# A Two-Helix Binder on Adenylate Cyclase: Reading the Interface Residue by Residue

Let me start with one phenylalanine. It sat in a loop near the end of the target's chain, and six different side chains of our starting binder leaned on it. The target was adenylate cyclase from Pseudomonadota, or possibly one domain of it, and the binder was a 70-residue minibinder. Nobody made or tested any of these proteins: the structures are computed, and every statement about binding is a prediction.

Target sequence: MAVEIERKFLVISDGWRAGADAGRILRQGYVAHDGDASVRVRLSGNEAWLTVKSGRTGLVRDEFEYAIPAADAAEMLDRLCADRVVGKTRYRVPHDGKVWEVDVFAGAVEGLILAEVEMHSVDERFDLPDWVGGEVTNDPRFRNSAIALLQGFETAD

Starting binder: MSEEEKEKERLERYYRLFGALFLVVYDYLQNGYDEEKLKKIFKKAKKKAKNGEIISIEELKEYIKEEVNQ

The predicted pose of the binder on its target:
Amino acid sequence: MAVEIERKFLVISDGWRAGADAGRILRQGYVAHDGDASVRVRLSGNEAWLTVKSGRTGLVRDEFEYAIPAADAAEMLDRLCADRVVGKTRYRVPHDGKVWEVDVFAGAVEGLILAEVEMHSVDERFDLPDWVGGEVTNDPRFRNSAIALLQGFETAD
Amino acid sequence: MSEEEKEKERLERYYRLFGALFLVVYDYLQNGYDEEKLKKIFKKAKKKAKNGEIISIEELKEYIKEEVNQ
């Protein structure tokens, strides 16, 4: 699958928790990025992925994802991503016929909760849950790479 | 109100405030403000928001503005 269509929102209350699954812990970082593409490493338990994504903001992104050994991912996160490794717990939350992904961030950016929902088409309509706030789909400040800049603040005592 | 309910309200207020904190601090960072000073301001503002010492977006923005101008 090379194309993903999604919208992203701030989460402003905990109403999503009642419907959420158990969640999974993700560590992820960027080995490389420029304005057009990024190379992301993600580790979750004993599974890991190398992902090439477009650097564009918006609803539609190119994505190519490959399973990699978890030990390699851990070393890449430790050695190749500097201190810009993002930790989060991702929950799956059914709502009104869709499955939302709710990311609860850890570390320096603890307090940030984002929700994403995948769509079948760019013009698909659906009702928003009452636990989301502003849409940030097109705000580059809420890309994971931008979040990682502030995550690095954790090391500044 | 129970201690659990007070904690839940505090956390939900903090989550709403953190969105504003994130944006304000990020904008200063992108506008070239001193990163080491900004790290300290971010940590202080985050703690105050979490502890309930800052409870509105207006208070948060004013606090950050004052700290930036020292």

That phenylalanine was Phe153. The binder met it with Val25 and Leu29 from helix 1, and with Glu35, Leu38, Lys39 and Phe42 from helix 2. Elsewhere, helix 1 covered a greasy patch around the target's Phe142, Ile147 and Leu150, with Arg141 at its side. Both helices also reached the loops around Asp14 and Glu110. Mutations were tried one at a time, each on the current lead, which at first was the starting design.

## The greasy patch and the Glu110 loop

The first variant put aspartate in place of Phe22, in helix 1. Here is the call for that mutation: predicted binding was down. Phe22 had packed against the target's Arg141, Phe142, Ile147 and Leu150, whereas the model could not place the aspartate with any confidence. A likely reason is that a small, charged side chain was a poor substitute for an aromatic ring among hydrophobic neighbors. The lead stayed as it was.

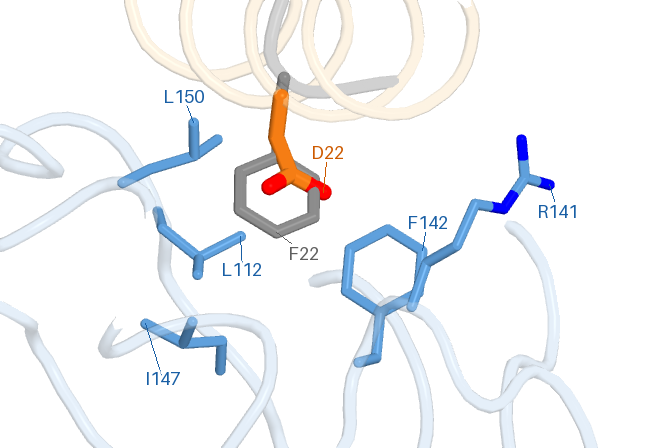
Aspartate in place of Phe22 (new side chain orange, old one gray), laid onto the earlier design's pose, with the target's Leu112, Arg141, Phe142, Ile147 and Leu150 in blue. These views use one predicted model apiece and draw its polar contacts as dashes; the description keeps to bonds found in a majority of the models.

Next came arginine in place of Lys46, in helix 2. The mutation was predicted to render the binder neither more nor less potent at binding the target. Lys46 had hydrogen-bonded to the backbone of the target's Gly107 and Ala108 and packed on Glu110. Arg46 kept only faint contact with those three, while the binder's Lys39 picked up a hydrogen bond to the backbone of Gly152. Perhaps keeping the positive charge near Glu110 was enough to hold things level. The lead did not change.

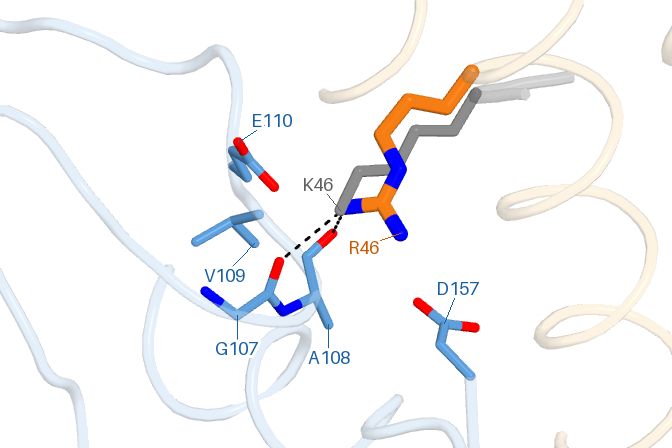
Arginine in place of Lys46, with the target's Gly107, Ala108, Val109, Glu110 and Asp157.

Then serine in place of Tyr15, in helix 1. In this binder, the mutation was predicted to reduce binding. Tyr15 had rested on the target's Gly111 and Ile113, and the model gave no trustworthy position for the serine. Serine is small and has no ring, so it probably could not cover the same surface. The starting design remained the lead.

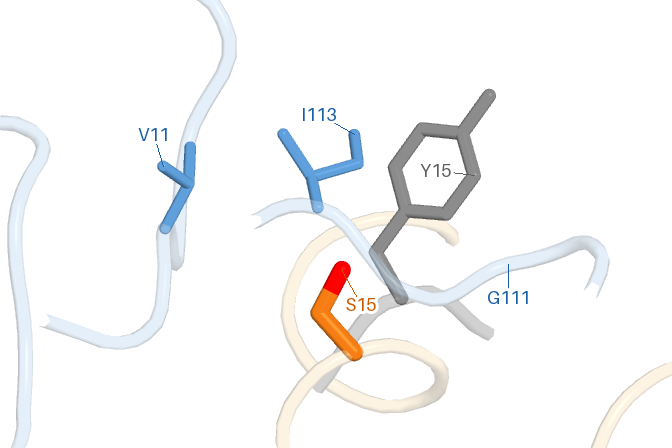
Serine in place of Tyr15, with the target's Val11, Gly111 and Ile113.

## Arg141 and its partner, and back to the Glu110 loop

Glutamine in place of Asp27 came next, again in helix 1. My guess, from the computed ranking, is that this mutation weakened binding. Asp27 had formed a salt bridge with the target's Arg141. Glutamine is neutral and cannot form one, which plausibly accounts for the drop, although its own placement was too uncertain to read. The mutation was set aside.

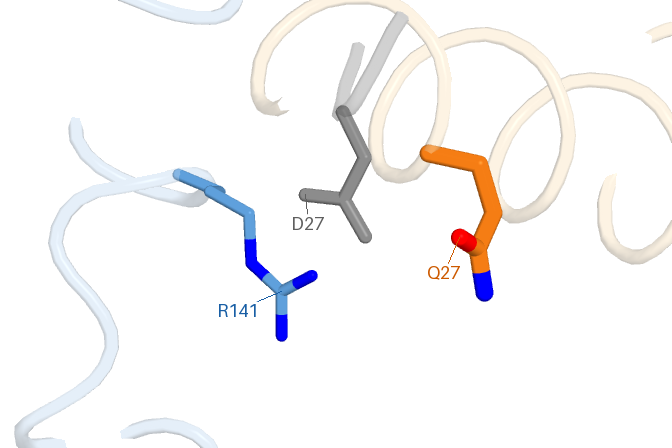
Glutamine in place of Asp27, laid onto the earlier design's pose, with the target's Arg141.

We returned to Lys46, this time with glutamate in its place. For this variant, the predicted strength of binding shrank. The lysine's hydrogen bonds to the backbone of Gly107 and Ala108, and its packing on Glu110, had no dependable replacement in the model. Here the inference is simple: a negative side chain near the target's negative Glu110 would tend to be repelled. The lead kept its lysine.

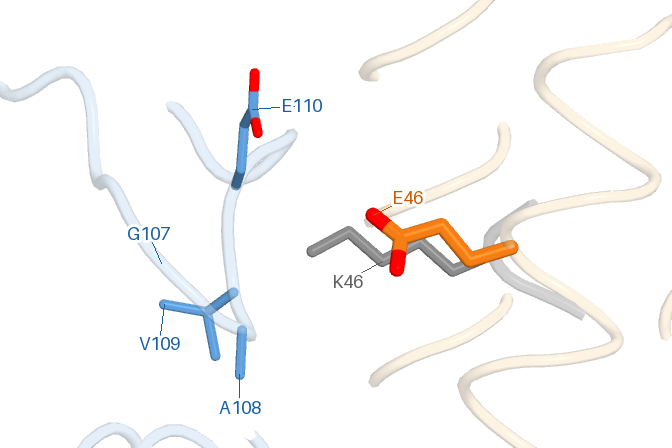
Glutamate in place of Lys46, laid onto the earlier design's pose, with the target's Gly107, Ala108, Val109 and Glu110.

Tyrosine in place of Lys46 was also evaluated for its effect on binding to the target, and the predicted call was unfavorable. Once more the contacts with Gly107, Ala108 and Glu110 gave way to a side chain the model could not settle. Tyrosine is large and can hydrogen-bond, but it lacks the positive charge that lysine and arginine share, and that may be what was missed. Lysine stayed.

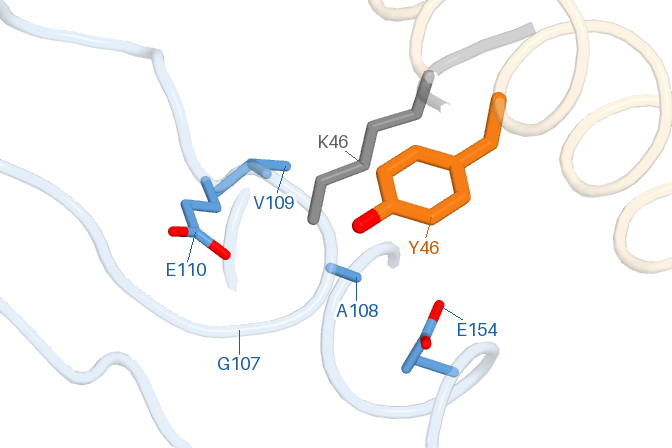
Tyrosine in place of Lys46, with the target's Gly107, Ala108, Val109, Glu110 and Glu154.

On helix 1, the next variant carried arginine in place of Tyr26. Here is the call for it: predicted binding was down. Tyr26 had packed on the target's Arg141, Ala146 and Leu150. The arginine's position was unclear, but it brought a second positive charge into the neighborhood of Arg141, and repulsion is a reasonable suspect. The current lead was kept.

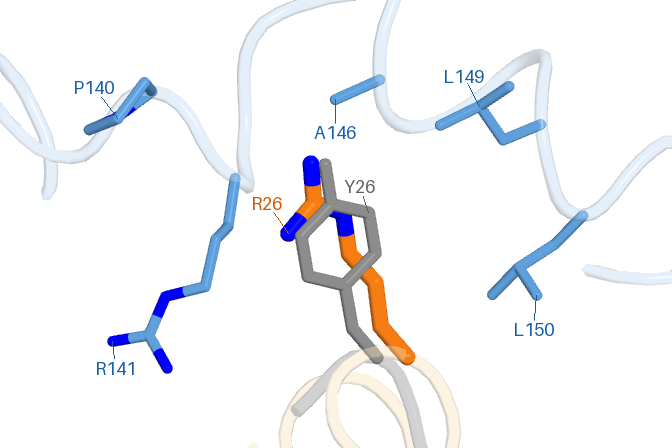
Arginine in place of Tyr26, with the target's Pro140, Arg141, Ala146, Leu149 and Leu150.

## Helix 2 over Phe153

Over on helix 2, tryptophan in place of Lys39 was predicted to render the binder less potent at binding the target. Lys39 had lain against the target's Phe153 and Ala156. One might have hoped for ring-on-ring packing with Phe153, but the model showed no reliable arrangement of that kind. Tryptophan is much bulkier than lysine and uncharged, so it may simply have suited the space badly. The mutation was not carried forward.

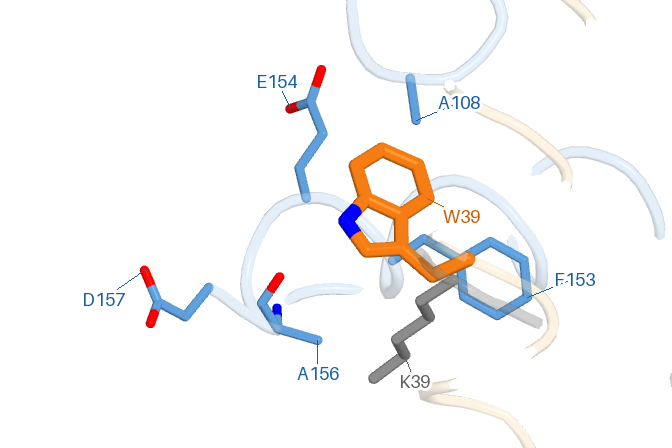
Tryptophan in place of Lys39, with the target's Ala108, Phe153, Glu154, Ala156 and Asp157.

Tyrosine in place of Phe42, also on helix 2, differed from the lead by a single hydroxyl group. In this binder, the mutation was predicted to reduce binding. Phe42 had packed on the target's Ala108 and Phe153, while the tyrosine had no firm position. The added polarity probably sat poorly in a contact made of hydrophobic side chains. Phe42 stayed in the lead.

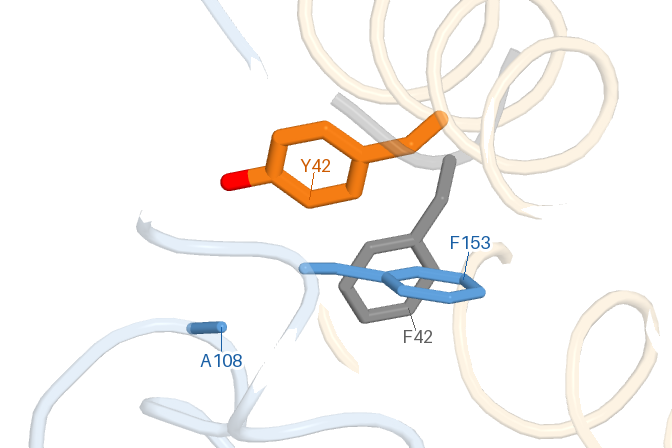
Tyrosine in place of Phe42, laid onto the earlier design's pose, with the target's Ala108 and Phe153.

## The upper part of helix 1

Back at Tyr15, histidine took the tyrosine's place. My guess, again from the computed ranking, is that this mutation left binding unchanged. His15 still packed on the target's Gly111 and Ile113, and its side chain added a hydrogen bond to the backbone of Gly111. Around it, the binder's Lys8 came to rest on Asp14, Tyr14 hydrogen-bonded to Glu110, and Asp27 packed on Arg141, while Glu35 let go of Phe153. Histidine, unlike serine, kept an aromatic ring, which may be why it held its ground. With no predicted gain, the lead stood.

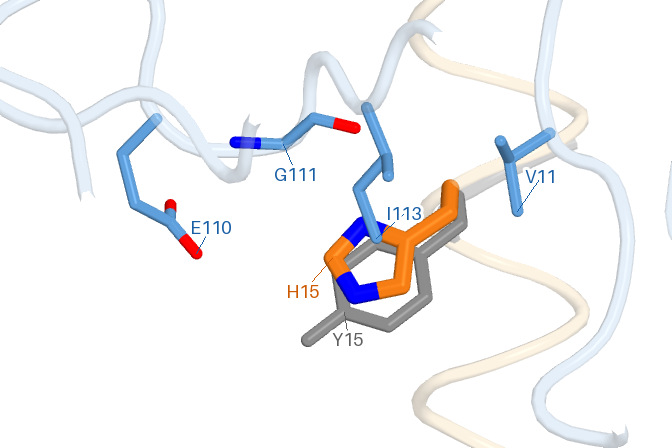
Histidine in place of Tyr15, with the target's Val11, Glu110, Gly111 and Ile113.

Asp27 came up again too, now with glutamate in its place. For this variant, the predicted strength of binding shrank. The negative charge was still there, yet the model no longer gave a confident salt bridge to the target's Arg141. Glutamate is one carbon longer, so the extra length may have upset the pairing. Aspartate remained.

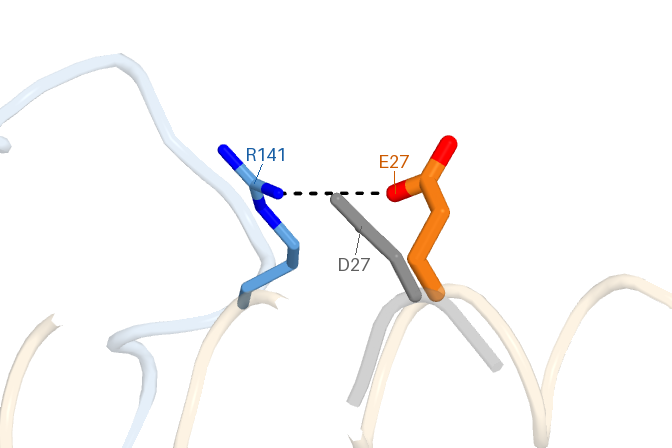
Glutamate in place of Asp27, with the target's Arg141.

Near the start of helix 1, arginine in place of Leu11 was evaluated for its effect on binding to the target, and the predicted call was favorable. Leu11 had made no steady contact with the target. Arg11 formed a salt bridge with the target's Asp14, and the binder's Tyr14 gained a hydrogen bond to Glu110. Pairing opposite charges is the likely source of the gain. This variant became the current lead, so Arg11 was carried forward.

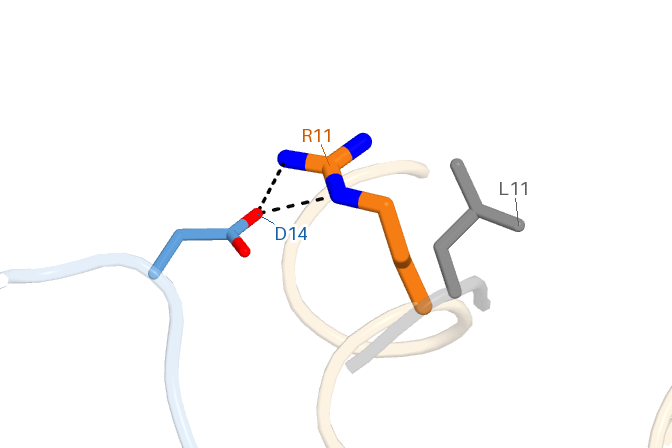
Arginine in place of Leu11, with the target's Asp14.

## Helix 1 against Arg141 and the greasy patch

On that new lead, alanine replaced Leu23. Here is the call for the mutation: predicted binding was up, and by a large margin. The contacts do not explain it. Leu23 had packed on the target's Arg141 and Phe142, and Ala23 still touched both, while neighboring Phe22 lost its packing on Arg141. All one can say is that the smaller side chain was tolerated there. Ala23 joined Arg11 in the lead.

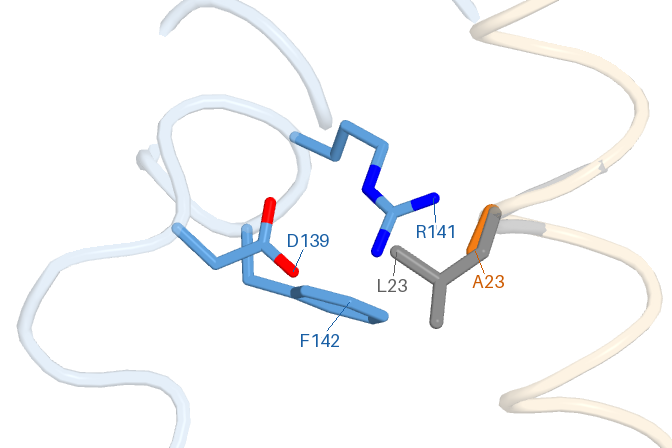
Alanine in place of Leu23, with the target's Asp139, Arg141 and Phe142.

Methionine in place of Gln30, farther along helix 1, was predicted to render the binder neither more nor less potent at binding the target. The glutamine had only grazed the target's Leu149, and so did the methionine. A more hydrophobic side chain probably had little to work with at so slight a contact. The lead kept Gln30.

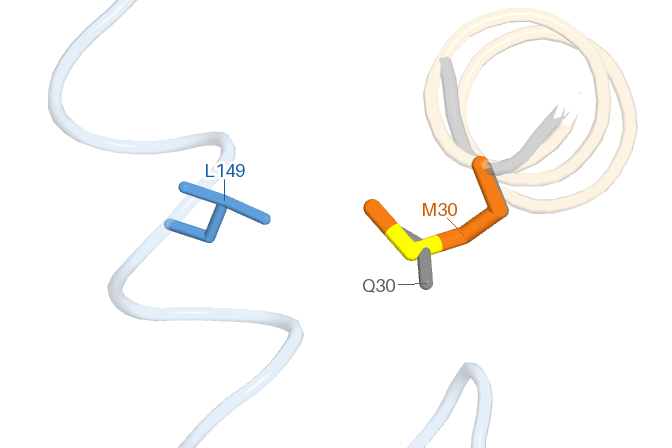
Methionine in place of Gln30, with the target's Leu149.

Phe22 then returned, with valine in its place. In this binder, the mutation was predicted not to alter binding. In the current lead, Phe22 had packed on the target's Val109, Leu112, Phe142, Ile147 and Leu150; Val22 kept only Phe142 and Leu150. The binder's Phe42 gained contact with Ala108, and Leu29 lost Leu149. Valine is smaller but still hydrophobic, which may be why it avoided the predicted loss seen with aspartate. Phe22 stayed for the moment.

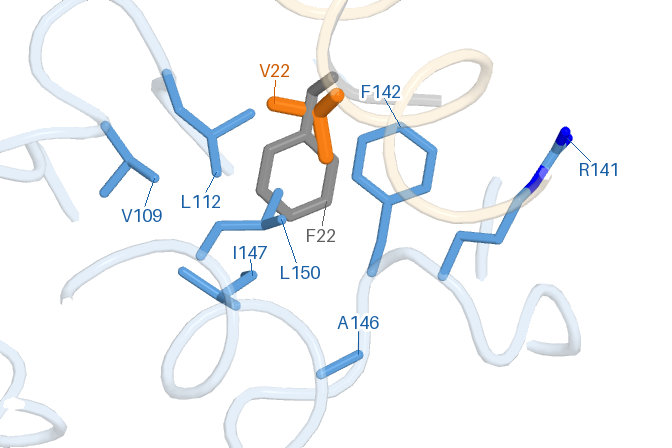
Valine in place of Phe22, with the target's Val109, Leu112, Arg141, Phe142, Ala146, Ile147 and Leu150.

At the same position, tyrosine in place of Phe22 followed. My guess, based on the prediction, is that this mutation strengthened binding. Tyr22 still packed on Val109, Phe142, Ile147 and Leu150, gave up Leu112, and added Arg141. Its side chain also hydrogen-bonded to the backbone of Arg141 and Ile147. Keeping the ring while gaining polar contacts fits the improvement. Tyr22 entered the lead beside Arg11 and Ala23.

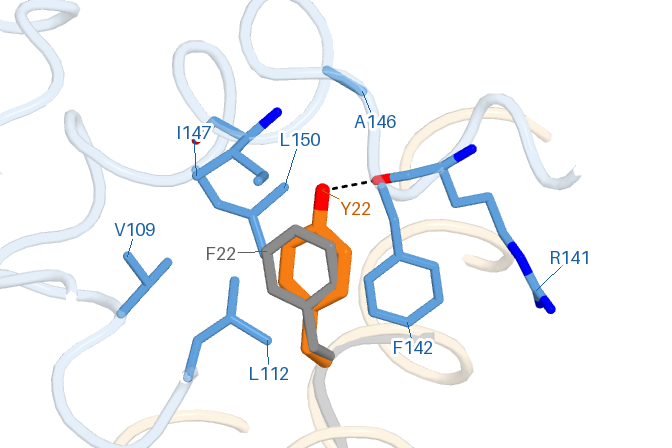
Tyrosine in place of Phe22, with the target's Val109, Leu112, Arg141, Phe142, Ala146, Ile147 and Leu150.

## Leu38 and Phe153

On helix 2, tyrosine took the place of Leu38. For this variant, the predicted strength of binding shrank, and sharply. Leu38 had packed on the target's Phe153, but Tyr38 made only glancing contact with it, and the binder's Ala23 lost its packing on Arg141. The larger, more polar side chain was probably a poor fit in leucine's place. The lead kept Leu38.

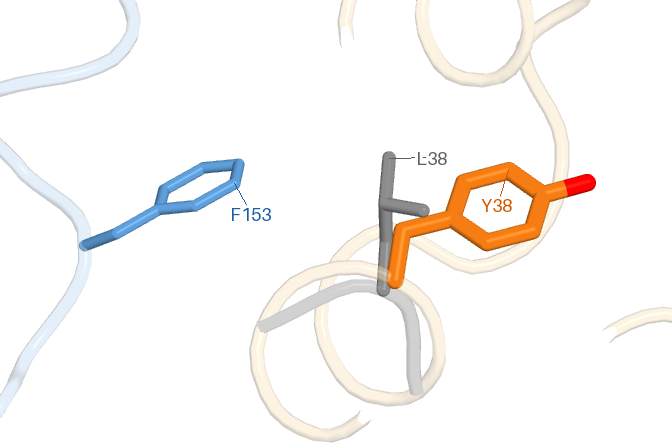
Tyrosine in place of Leu38, with the target's Phe153.

## The design that came through

The best design overall was therefore the start with three mutations: arginine in place of Leu11, alanine in place of Leu23, and tyrosine in place of Phe22. It was predicted to bind far better than the starting design.

Final binder: MSEEEKEKERRERYYRLFGALYAVVYDYLQNGYDEEKLKKIFKKAKKKAKNGEIISIEELKEYIKEEVNQ

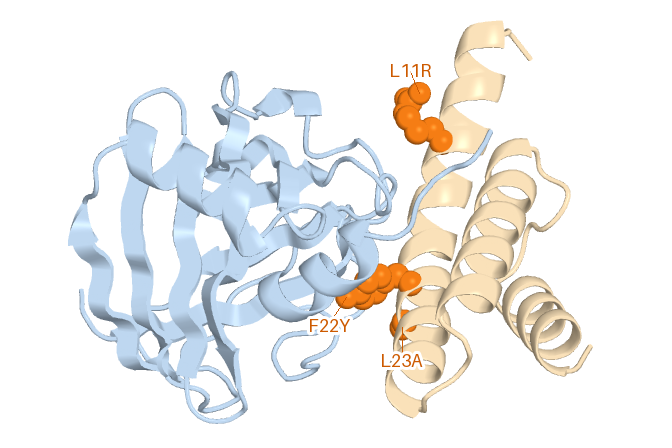
The whole final complex, with the target in pale blue, the binder in pale orange, and the side chains that differ from the start as orange spheres.

## What this target wants from a binder

In the greasy patch around the target's Phe142, Ile147 and Leu150, the predictions favored a hydrophobic or aromatic side chain at binder position 22. Tyrosine ranked best, phenylalanine and valine were about level, and aspartate was poor. Tyr26 was better left alone than turned into arginine beside the target's Arg141. At position 23, alanine was strongly favored over leucine, for reasons the contacts leave open.

Opposite Arg141, the predictions favored aspartate at position 27. Charge alone did not suffice, since glutamate fell short as well as glutamine. Opposite Asp14, arginine at position 11 supplied a fitting positive charge. Near Glu110, position 46 wanted a positive side chain, lysine or arginine, and fared worse with glutamate or tyrosine. Position 15 did well with an aromatic ring, tyrosine or histidine, and poorly with serine.

Around Phe153, the predictions favored keeping Leu38, Lys39 and Phe42. Each was tested with only one replacement, so the lesson is narrow: a larger aromatic did not help at 38 or 39, nor did an added hydroxyl at 42. The same hydroxyl was predicted to help at position 22, where it came with hydrogen bonds to the target. What a polar group finds to bond with, then, may matter as much as the group itself.